Mutating an antibody Fv against the repressor GntR

The target is GntR, a probable transcriptional repressor of the D-xylose utilization operon in Paenarthrobacter nicotinovorans.

Target sequence: MDATSKRLTRTTVASQVRDFIVMEIAQGRLPLGAPVREMEIAAQLGTSQTPVREAFRELAALGLLESRIHVGTRVRQLAEKDLVEAVPIRSALEGIAGRLAANNYHKHAEEVRGSFEAMKEVAEGGDRRVFAAASTTFHRSVVRAAENASLLRAWNALGIEVMTILAMASSDIPLDDAAESHRPIVDALEAGDPELAEHALTHHVAAYLPATAHSNGGVDAAVQAS

The site of interest is a mostly helical surface, formed by residues near the N-terminus and a stretch in the middle of the chain. The binder is an antibody Fv, made of a heavy-chain and a light-chain variable domain.

Starting design: VH: EVQLVESGGGLVQPGGSLKLSCAASGFTFSGYAMNWVRQAPGKGLEWVARIRSSAKSYATYYADSVKDRFTISRDDSKNTAYLQMNNLKTEDTAVYYCARNPYKYISHFDYWGQGTLVTVSS VL: QTVVTQEPSLTVSPGGTVTLTCGSSTGAVTEGYYPNWVQQKPGQAPRGLIGDTYTKHSGTPARFSGSLLGGKAALTLSGVQPEDEAEYYCLLYYGGAWVFGGGTKLTVL

Predicted structure:
């Protein structure tokens, strides 16, 4: 194996550690504000501390972890303010993603359709955090269908799984209905209609705003019409 | 299976009052906005009132034609929405339907009840 | 006063295609009005067909489709069947309140 192969494998391990930590935060097994220790994560995943440190640096840059010298690393205490700030950005990025994905849908149809069906199945189990992960997988499949690496990088920087958990906390919508609310996105992509797909995603993501942040008009109705 | 069943209709004189009920089953009632829609004999549909879920502090909205006379309410423990109708007028004579908005509060008026008749005449 | 406008009546032959429209007195209809379409057959309760402009309710036949067309919401029936003879109501959202159109009586001849 060459050095490029070995380096890519090490980067893959750090990415796996990052995704594990994000999932632990999203699932509540690693509470907001809780300490996170490199040695414990490394032991838990059966890996060295090097990829764990890399994951910690990446998560700190994303604003999910915070570190203080001599105090340690902890999950950042995320709040409704973070949701209010992030959702409009996510809405714009996913709107663009929908418009681009509509032109590429035939190549990604199985992934997008499959992740939608998985989200519906997970909703039957009633676990909101598991649902948030499935919802994020669906949205990522749409962003991947846009075939724009810069867009995917920008989208990933928003801490989507955690933001989805915060959005679900501000809504009492049943999970079966939350899953079904994604159908207009799939329908728009299947129609191959860029403007319809952009609207469907923008509208859907804007519905994650907490009630206190909504202004009068159509967006407010969208969030609470159920 | 989603079901909505209206009751409480009947004959009342002008100036009288009635309270309608909409009993819901087959879905998580507390997560949905609920609506009343009426249809006068031989006429079209008219939206009357809406009440949002507890997540939105049970916010209420009314058509101008019924504002200050009608009050929509809900009891999530009984899966029931209500329409209190006061100071009834002959133009309030209609079949009253309840209908829900699915999980996004403006997605559909997907399920409707069978209706209950309110007749306001002297 | 906000008015939602529909054609009073339309006629179509079995197997034909017809498009019903829904306009707003406030301007061009967009997805922000959250157009809904409701079917009512004589003597029956209303039935939801389409919400959020395009989205079919469970049980809505494939021949029904929703769209935006020329600044109006539109309901298109392709391959019309005799059982589609009904009254069709459009319903638009105005910041917390809903307003029905006058309904379109569809006759299948």
């Amino acid at each position: 194996m060459d050095a490029t192969s070995k380096r890519l494998t090490r980067t893959t391990v750090a990415s796996q550690v990052r995704d594990f930590i994000v999932m632990e935060i999203a699932q509540g097994r690693l509470p907001l504000g809780a300490p996170v220790r490199e040695m414990e994560i490394a032991a838990q995943l059966g890996t060295s501390q090097t990829p764990v440190r890399e994951a910690f640096r990446e998560l700190a840059a994303l604003g999910l972890l915070e570190s203080r010298i001599h105090v340690g690393t902890r999950v950042r205490q995320l709040a409704e303010k973070d949701l209010v700030e992030a959702v409009p950005i996510r809405s714009a990025l996913e709107g663009i993603a929908g418009r681009l994905a509509a032109n590429n849908y035939h190549k990604h149809a199985e992934e997008v359709r499959g992740s939608f069906e998985a989200m519906k199945e997970v909703a039957e189990g009633g676990d909101r955090r598991v649902f948030a992960a499935a919802s994020t997988t669906f949205h990522r499949s749409v962003v991947r269908a846009a075939e724009n690496a810069s867009l995917l990088r920008a989208w990933n920087a928003l801490g989507i799984e955690v933001m989805t958990i915060l959005a679900m906390a501000s809504s009492d919508i049943p999970l079966d209905d939350a899953a079904e609310s994604h159908r207009p996105i799939v329908d728009a992509l299947e129609a191959g209609d860029p403007e319809l797909a952009e609207h469907a995603l923008t509208h859907h993501v804007a519905a994650y705003l907490p009630a206190t942040a909504h202004s009068n008009g159509g967006v407010d109705a969208a969030v609470q019409a159920s | 299976e989603v079901q909505l069943v209206e009751s409480g209709g009947g004959l009342v004189q002008p100036g009288g009052s009635l309270k309608l009920s909409c009993a819901a089953s087959g879905f998580t009632f507390s997560g949905y906005a609920m609506n009343w829609v009426r249809q006068a004999p031989g006429k079209g549909l008219e939206w009357v009132a809406r009440i949002r879920s507890s997540a939105k502090s049970y916010a209420t909205y009314y058509a101008d034609s019924v504002k200050d006379r009608f009050t929509i309410s809900r009891d999530d423990s009984k899966n029931t929405a209500y329409l209190q109708m006061n100071n009834l007028k002959t133009e309030d004579t209609a079949v009253y339907y309840c209908a829900r908005n699915p999980y996004k509060y403006i997605s559909h008026f997907d399920y409707w009840g069978q209706g209950t008749l309110v007749t306001v005449s002297s | 006063q906000t008015v939602v406008t529909q054609e009073p009546s339309l006629t179509v032959s079995p197997g034909g295609t017809v498009t019903l429209t829904c306009g707003s007195s406030t301007g061009a209809v967009t997805e922000g009005y959250y157009p809904n379409w409701v079917q009512q057959k004589p003597g029956q309760a209303p039935r939801g067909l389409i919400g959020d402009t395009y989205t079919k309710h469970s049980g809505t036949p494939a021949r029904f489709s929703g769209s935006l067309l020329g600044g109006k919401a539109a309901l298109t029936l392709s391959g019309v069947q005799p059982e589609d003879e009904a009254e069709y109501y459009c319903l638009l959202y105005y910041g917390g309140a809903w307003v029905f159109g006058g309904g379109t009586k569809l006759t299948v001849l």

Residues are numbered sequentially along each chain, not by an antibody convention. Every structure here is computed, and every gain, loss or tie is a computational estimate rather than a measurement. Each candidate is built from and compared with the working design, the best so far. At first this is the starting Fv, which the model cannot place reliably on the target.

Candidate 1. Per the model, binding after heavy-chain K56→N/I106→L and light-chain E31→D/G32→S/T55→N moves neither up nor down from the poor starting level. The mutations span CDR-H2, CDR-H3, CDR-L1 and CDR-L2, and most are mild changes of size or shape. The Fv has no dependable placement before or after, so there are no contacts to interpret. The starting design stays.

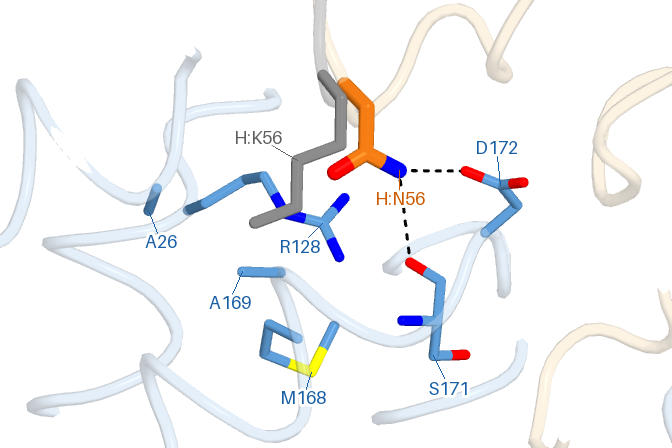
Heavy-chain K56→N near target R128, M168, S171 and D172, with the old binder laid onto the new pose, the old side chain in gray, the new one in orange and target residues in blue. Each close-up shows one of several predicted models, with close polar atoms joined by dashes; some don't hold up in repeat predictions, and the text doesn't count them.

Candidate 2. Heavy-chain Y105→D with light-chain G96→N is predicted to be a wash. An aromatic ring in CDR-H3 becomes a short acid, and a flexible glycine in CDR-L3 gains an amide side chain. The model still finds no convincing way to seat the Fv, and neither mutation is kept.

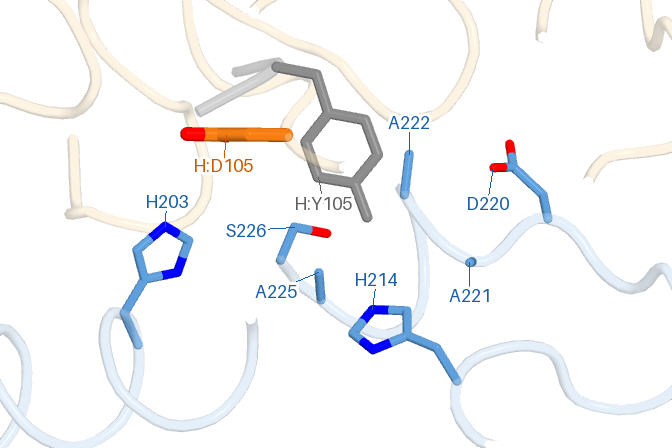
Heavy-chain Y105→D, shown with target H203, H214 and D220.

Candidate 3. Following light-chain T55→N, the Fv is predicted to bind the target as poorly as before. Exchanging one small polar side chain for another in CDR-L2 leaves the docking unresolved, and the working design is unchanged.

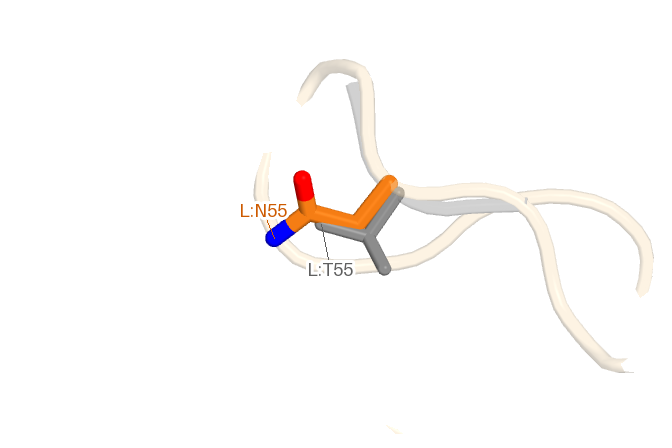
Light-chain T55→N, with the old binder laid onto the new pose and no target residue near enough to draw.

Candidate 4. Here heavy-chain G31→N/K56→N with light-chain G32→S keeps predicted binding steady at its low level. Glycines in CDR-H1 and CDR-L1 acquire polar side chains, and CDR-H2 loses a positive charge. No trustworthy interface emerges, so the set is dropped.

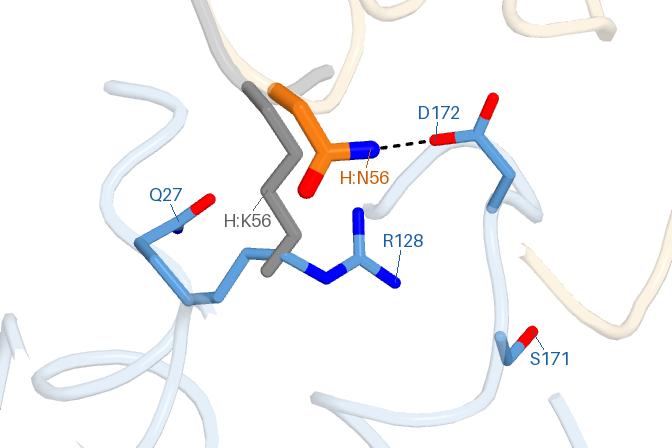
Heavy-chain K56→N near target Q27, R128, S171 and D172, with the old binder laid onto the new pose.

Candidate 5. The modelled complex bearing heavy-chain G31→N/A55→K and light-chain K56→R is likely no tighter or looser than that of the working design. CDR-H1 gains an amide, CDR-H2 gains a positive charge, and CDR-L2 trades one basic residue for another. Placement remains uncertain, and nothing is carried forward.

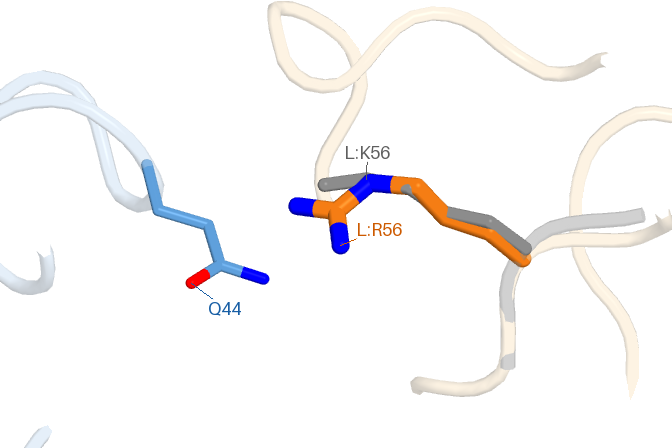
Light-chain K56→R beside target Q44, with the old binder laid onto the new pose.

Candidate 6. Should heavy-chain Y105→D/I106→F and light-chain E31→D/G32→S/D52→S be adopted, the target is expected to be held far more tightly. The Fv now has a defined pose. In CDR-L1, light-chain D31 forms salt bridges with target R140 and R144 and a hydrogen bond to target T137, three residues on successive turns of a helix. Light-chain S32 lies against target E111 and hydrogen bonds to it. In CDR-H3, heavy-chain F106 rests on target A118 and V122, a nonpolar patch that suits a phenyl ring. Heavy-chain D105 only grazes target V130, and light-chain S52 makes no lasting contact.

Heavy-chain D105 and light-chain D31 and S32 all appear in earlier candidates without benefit. This suggests that heavy-chain F106, light-chain S52 or the combination matters, but no single mutation can take the credit. All five enter the working design.

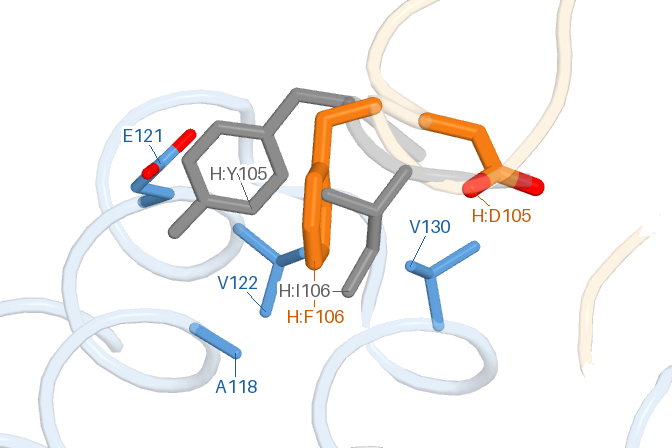
Heavy-chain Y105→D/I106→F near target A118, E121, V122 and V130, with the old binder laid onto the new pose.

Candidate 7. Per the model, binding after heavy-chain S54→K/K56→N/N101→I and light-chain T55→N moves upward relative to the working design. Heavy-chain N56 still leans on target E124 but lacks the lysine's hydrogen bond to that residue's backbone. Heavy-chain positions 54 and 101 have no stable contact in either form, and light-chain position 55 continues to skim target M23 and R29. Elsewhere, heavy-chain F106 picks up target E121, while heavy-chain K104 lets go of target G125. These contacts do not readily explain the gain. All four mutations are carried forward.

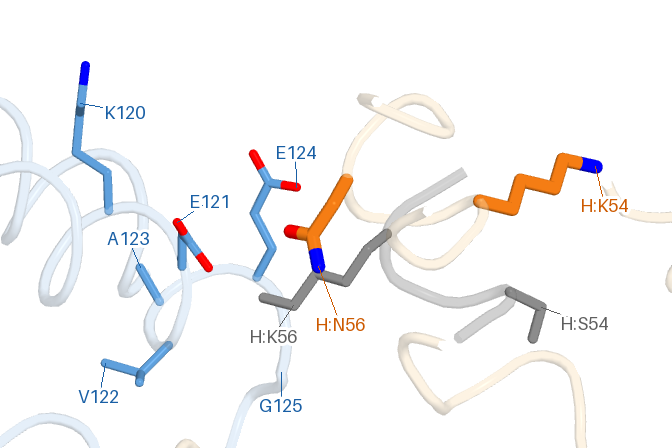
Heavy-chain S54→K/K56→N, shown with the target stretch from K120 to G125.

Candidate 8. Heavy-chain A33→Y/S107→L is predicted to be a setback. In CDR-H1, heavy-chain A33 has no steady contact, whereas the tyrosine lies against target E121 and E124 and hydrogen bonds to the backbone of E121. Heavy-chain position 107 does not engage the target as either serine or leucine. The added contacts thus come with a worse prediction, perhaps because the extra bulk disturbs how the neighboring loops sit. The pair is rejected.

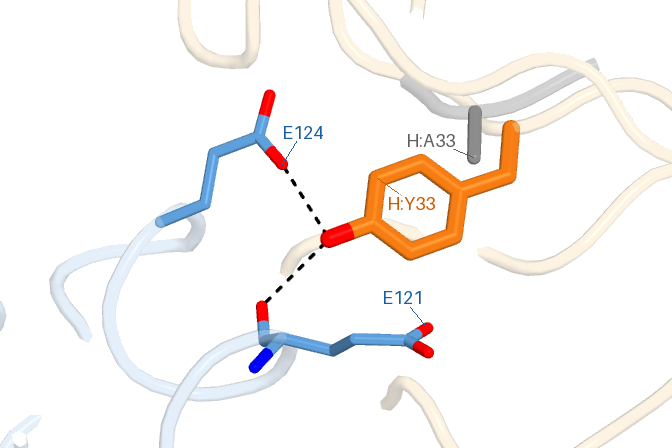
Heavy-chain A33→Y, shown with target E121 and E124.

Candidate 9. Following heavy-chain I101→V/S107→L and light-chain S52→H, the Fv is predicted to bind slightly more strongly. Neither serine has a steady contact, but both replacements do. Heavy-chain L107 covers target A118 and V122, matching an aliphatic side chain to a nonpolar surface. Light-chain H52 reaches target A133 and hydrogen bonds to T137. Heavy-chain position 101 remains out of contact.

Heavy-chain F106 shifts from target A118 and E121 to Q27 and V130, and heavy-chain R52 loses its salt bridge with target E124. This trading of contacts may be why the gain is small. The three mutations join the working design.

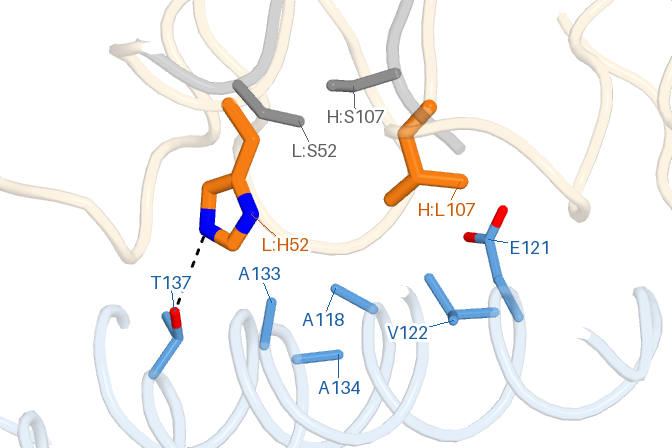
Heavy-chain S107→L and light-chain S52→H, shown with target A118, V122, A133 and T137.

Candidate 10. Here heavy-chain Y103→N keeps predicted binding about steady. The CDR-H3 tyrosine lies across target E121 and E124, and the shorter asparagine holds neither. Light-chain H52 also leaves target A133, and light-chain N55 loses a hydrogen bond to target R29. In exchange, heavy-chain F106 meets target A133, and light-chain T17 and A62 meet target T9 and L45, respectively. Either the ring contributes little or the new contacts compensate. The working design keeps its tyrosine.

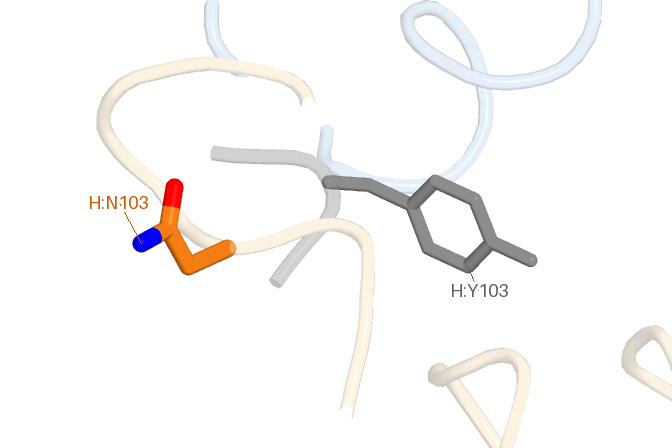
Heavy-chain Y103→N, with the old binder laid onto the new pose and no target residue near enough to draw.

Candidate 11. The modelled complex bearing heavy-chain V101→I and light-chain H52→S is likely about as tight as that of the working design. The serine gives up the histidine's contacts with target A133 and T137, and heavy-chain position 101 still has no partner. Heavy-chain F106 loses target V130, while light-chain Y34 settles against target T137 and light-chain T26 and Y33 hydrogen bond to target E110.

These reversions are not kept, but they are informative. The sequence is candidate 7 plus heavy-chain L107, so the leucine plausibly accounts for the slight gain in candidate 9. It also differs from candidate 8 only at heavy-chain position 33, which points to the tyrosine there as the cause of that setback.

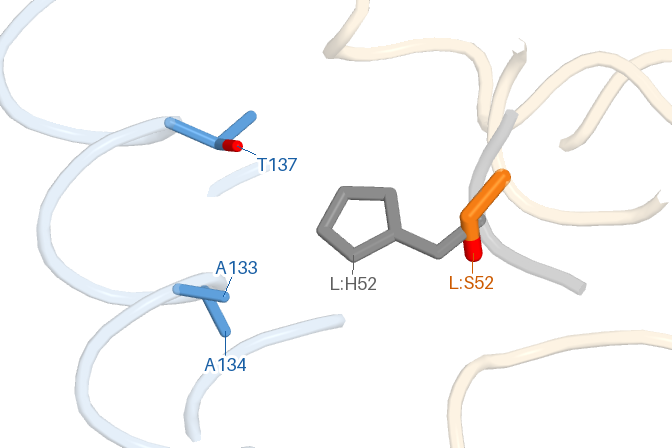
Light-chain H52→S, shown with target A133, A134 and T137.

Candidate 12. Should light-chain D31→E/K56→R be adopted, the target is expected to be held about equally tightly. The longer acid keeps the salt bridges with target R140 and R144 and still touches T137, though without the hydrogen bond. Light-chain R56 brushes target Q44, as the lysine does, and also F20. Hydrogen bonds form from heavy-chain Y61 to target E117 and from light-chain T26 and Y33 to target E110, while those from light-chain S32 and N55 to target R144 and R29 disappear. Charge seems to matter more than length at light-chain position 31. The working design stands.

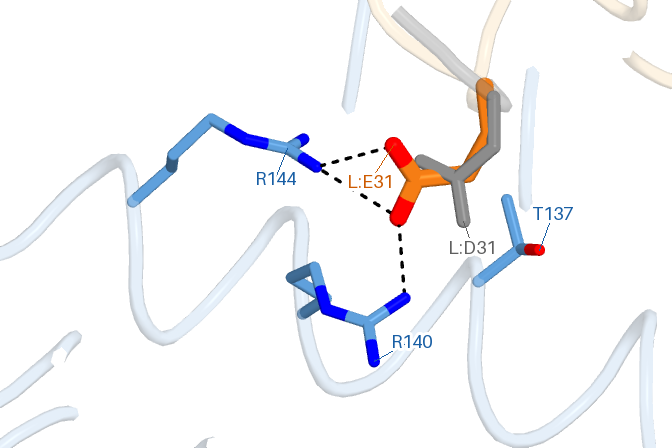
Light-chain D31→E, shown with target T137, R140 and R144.

Candidate 13. Per the model, binding after heavy-chain G31→N moves neither appreciably up nor down. This CDR-H1 position has no persistent contact with either residue. Elsewhere, heavy-chain R52 switches its salt bridge from target E117 to E124, and heavy-chain K104 and F106 gain target D127 and A133, respectively. Heavy-chain S53 loses its hydrogen bond to target E124, and heavy-chain Y103 slips off target E121. The shifts appear to cancel, and the mutation is left out.

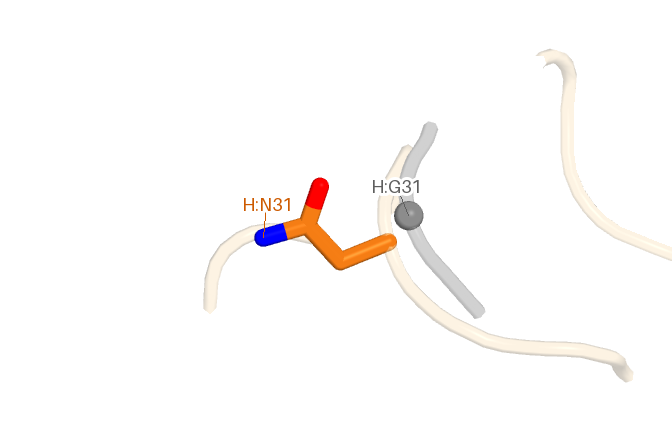
Heavy-chain G31→N, with the old binder laid onto the new pose and no target residue near enough to draw.

Candidate 14. Heavy-chain V101→I/H108→Y with light-chain H52→S is predicted to be a setback. Light-chain position 52 again loses target A133 and T137, and heavy-chain F106 loses target V130. Heavy-chain R52 gains a salt bridge with target E124, and light-chain T26 engages target E110. Since the two reversions together are neutral in candidate 11, heavy-chain H108→Y is the likely cause. Neither heavy-chain position 101 nor 108 contacts the target steadily before or after, so direct contacts offer no explanation, though the larger ring may alter the shape of CDR-H3. The set is rejected.

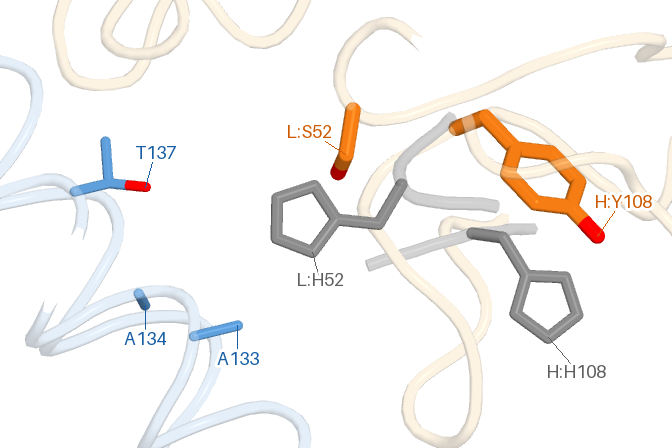
Light-chain H52→S and heavy-chain H108→Y, shown with target A133, A134 and T137.

The best design overall is candidate 9, which is predicted to bind far better than the start, with moderate confidence in its modelled interface. It carries heavy-chain S54→K/K56→N/N101→V/Y105→D/I106→F/S107→L and light-chain E31→D/G32→S/D52→H/T55→N.

Final design: VH: EVQLVESGGGLVQPGGSLKLSCAASGFTFSGYAMNWVRQAPGKGLEWVARIRSKANSYATYYADSVKDRFTISRDDSKNTAYLQMNNLKTEDTAVYYCARVPYKDFLHFDYWGQGTLVTVSS VL: QTVVTQEPSLTVSPGGTVTLTCGSSTGAVTDSYYPNWVQQKPGQAPRGLIGHTYNKHSGTPARFSGSLLGGKAALTLSGVQPEDEAEYYCLLYYGGAWVFGGGTKLTVL

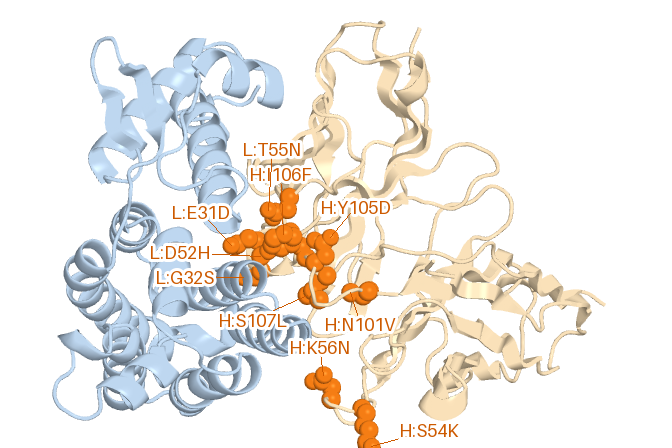
The whole final complex, with the target in pale blue, the binder in pale orange and side chains that differ from the start as orange spheres.

Against this target, the predictions favor a nonpolar CDR-H3 contact flanked by matched charges. Heavy-chain positions 106 and 107 suit large hydrophobic side chains, with phenylalanine against target Q27 and V130 and leucine over A118 and V122. Light-chain position 31 suits an acid of either length facing target R140 and R144, next to a small hydrogen-bonding residue at light-chain position 32 for target E111. The target's acidic ridge of E117, E121 and E124 is met by basic heavy-chain R50 and R52 and polar heavy-chain S53 and N56. Light-chain Y33, Y34, Y93 and Y94 add aromatic contacts along the same target helix, though no candidate tests them.

The predictions tolerate asparagine at heavy-chain position 31 or 103, and serine at light-chain position 52 together with isoleucine at heavy-chain position 101. They disfavor tyrosine at heavy-chain positions 33 and 108, even though it adds target contacts at the first and makes no steady contact at the second.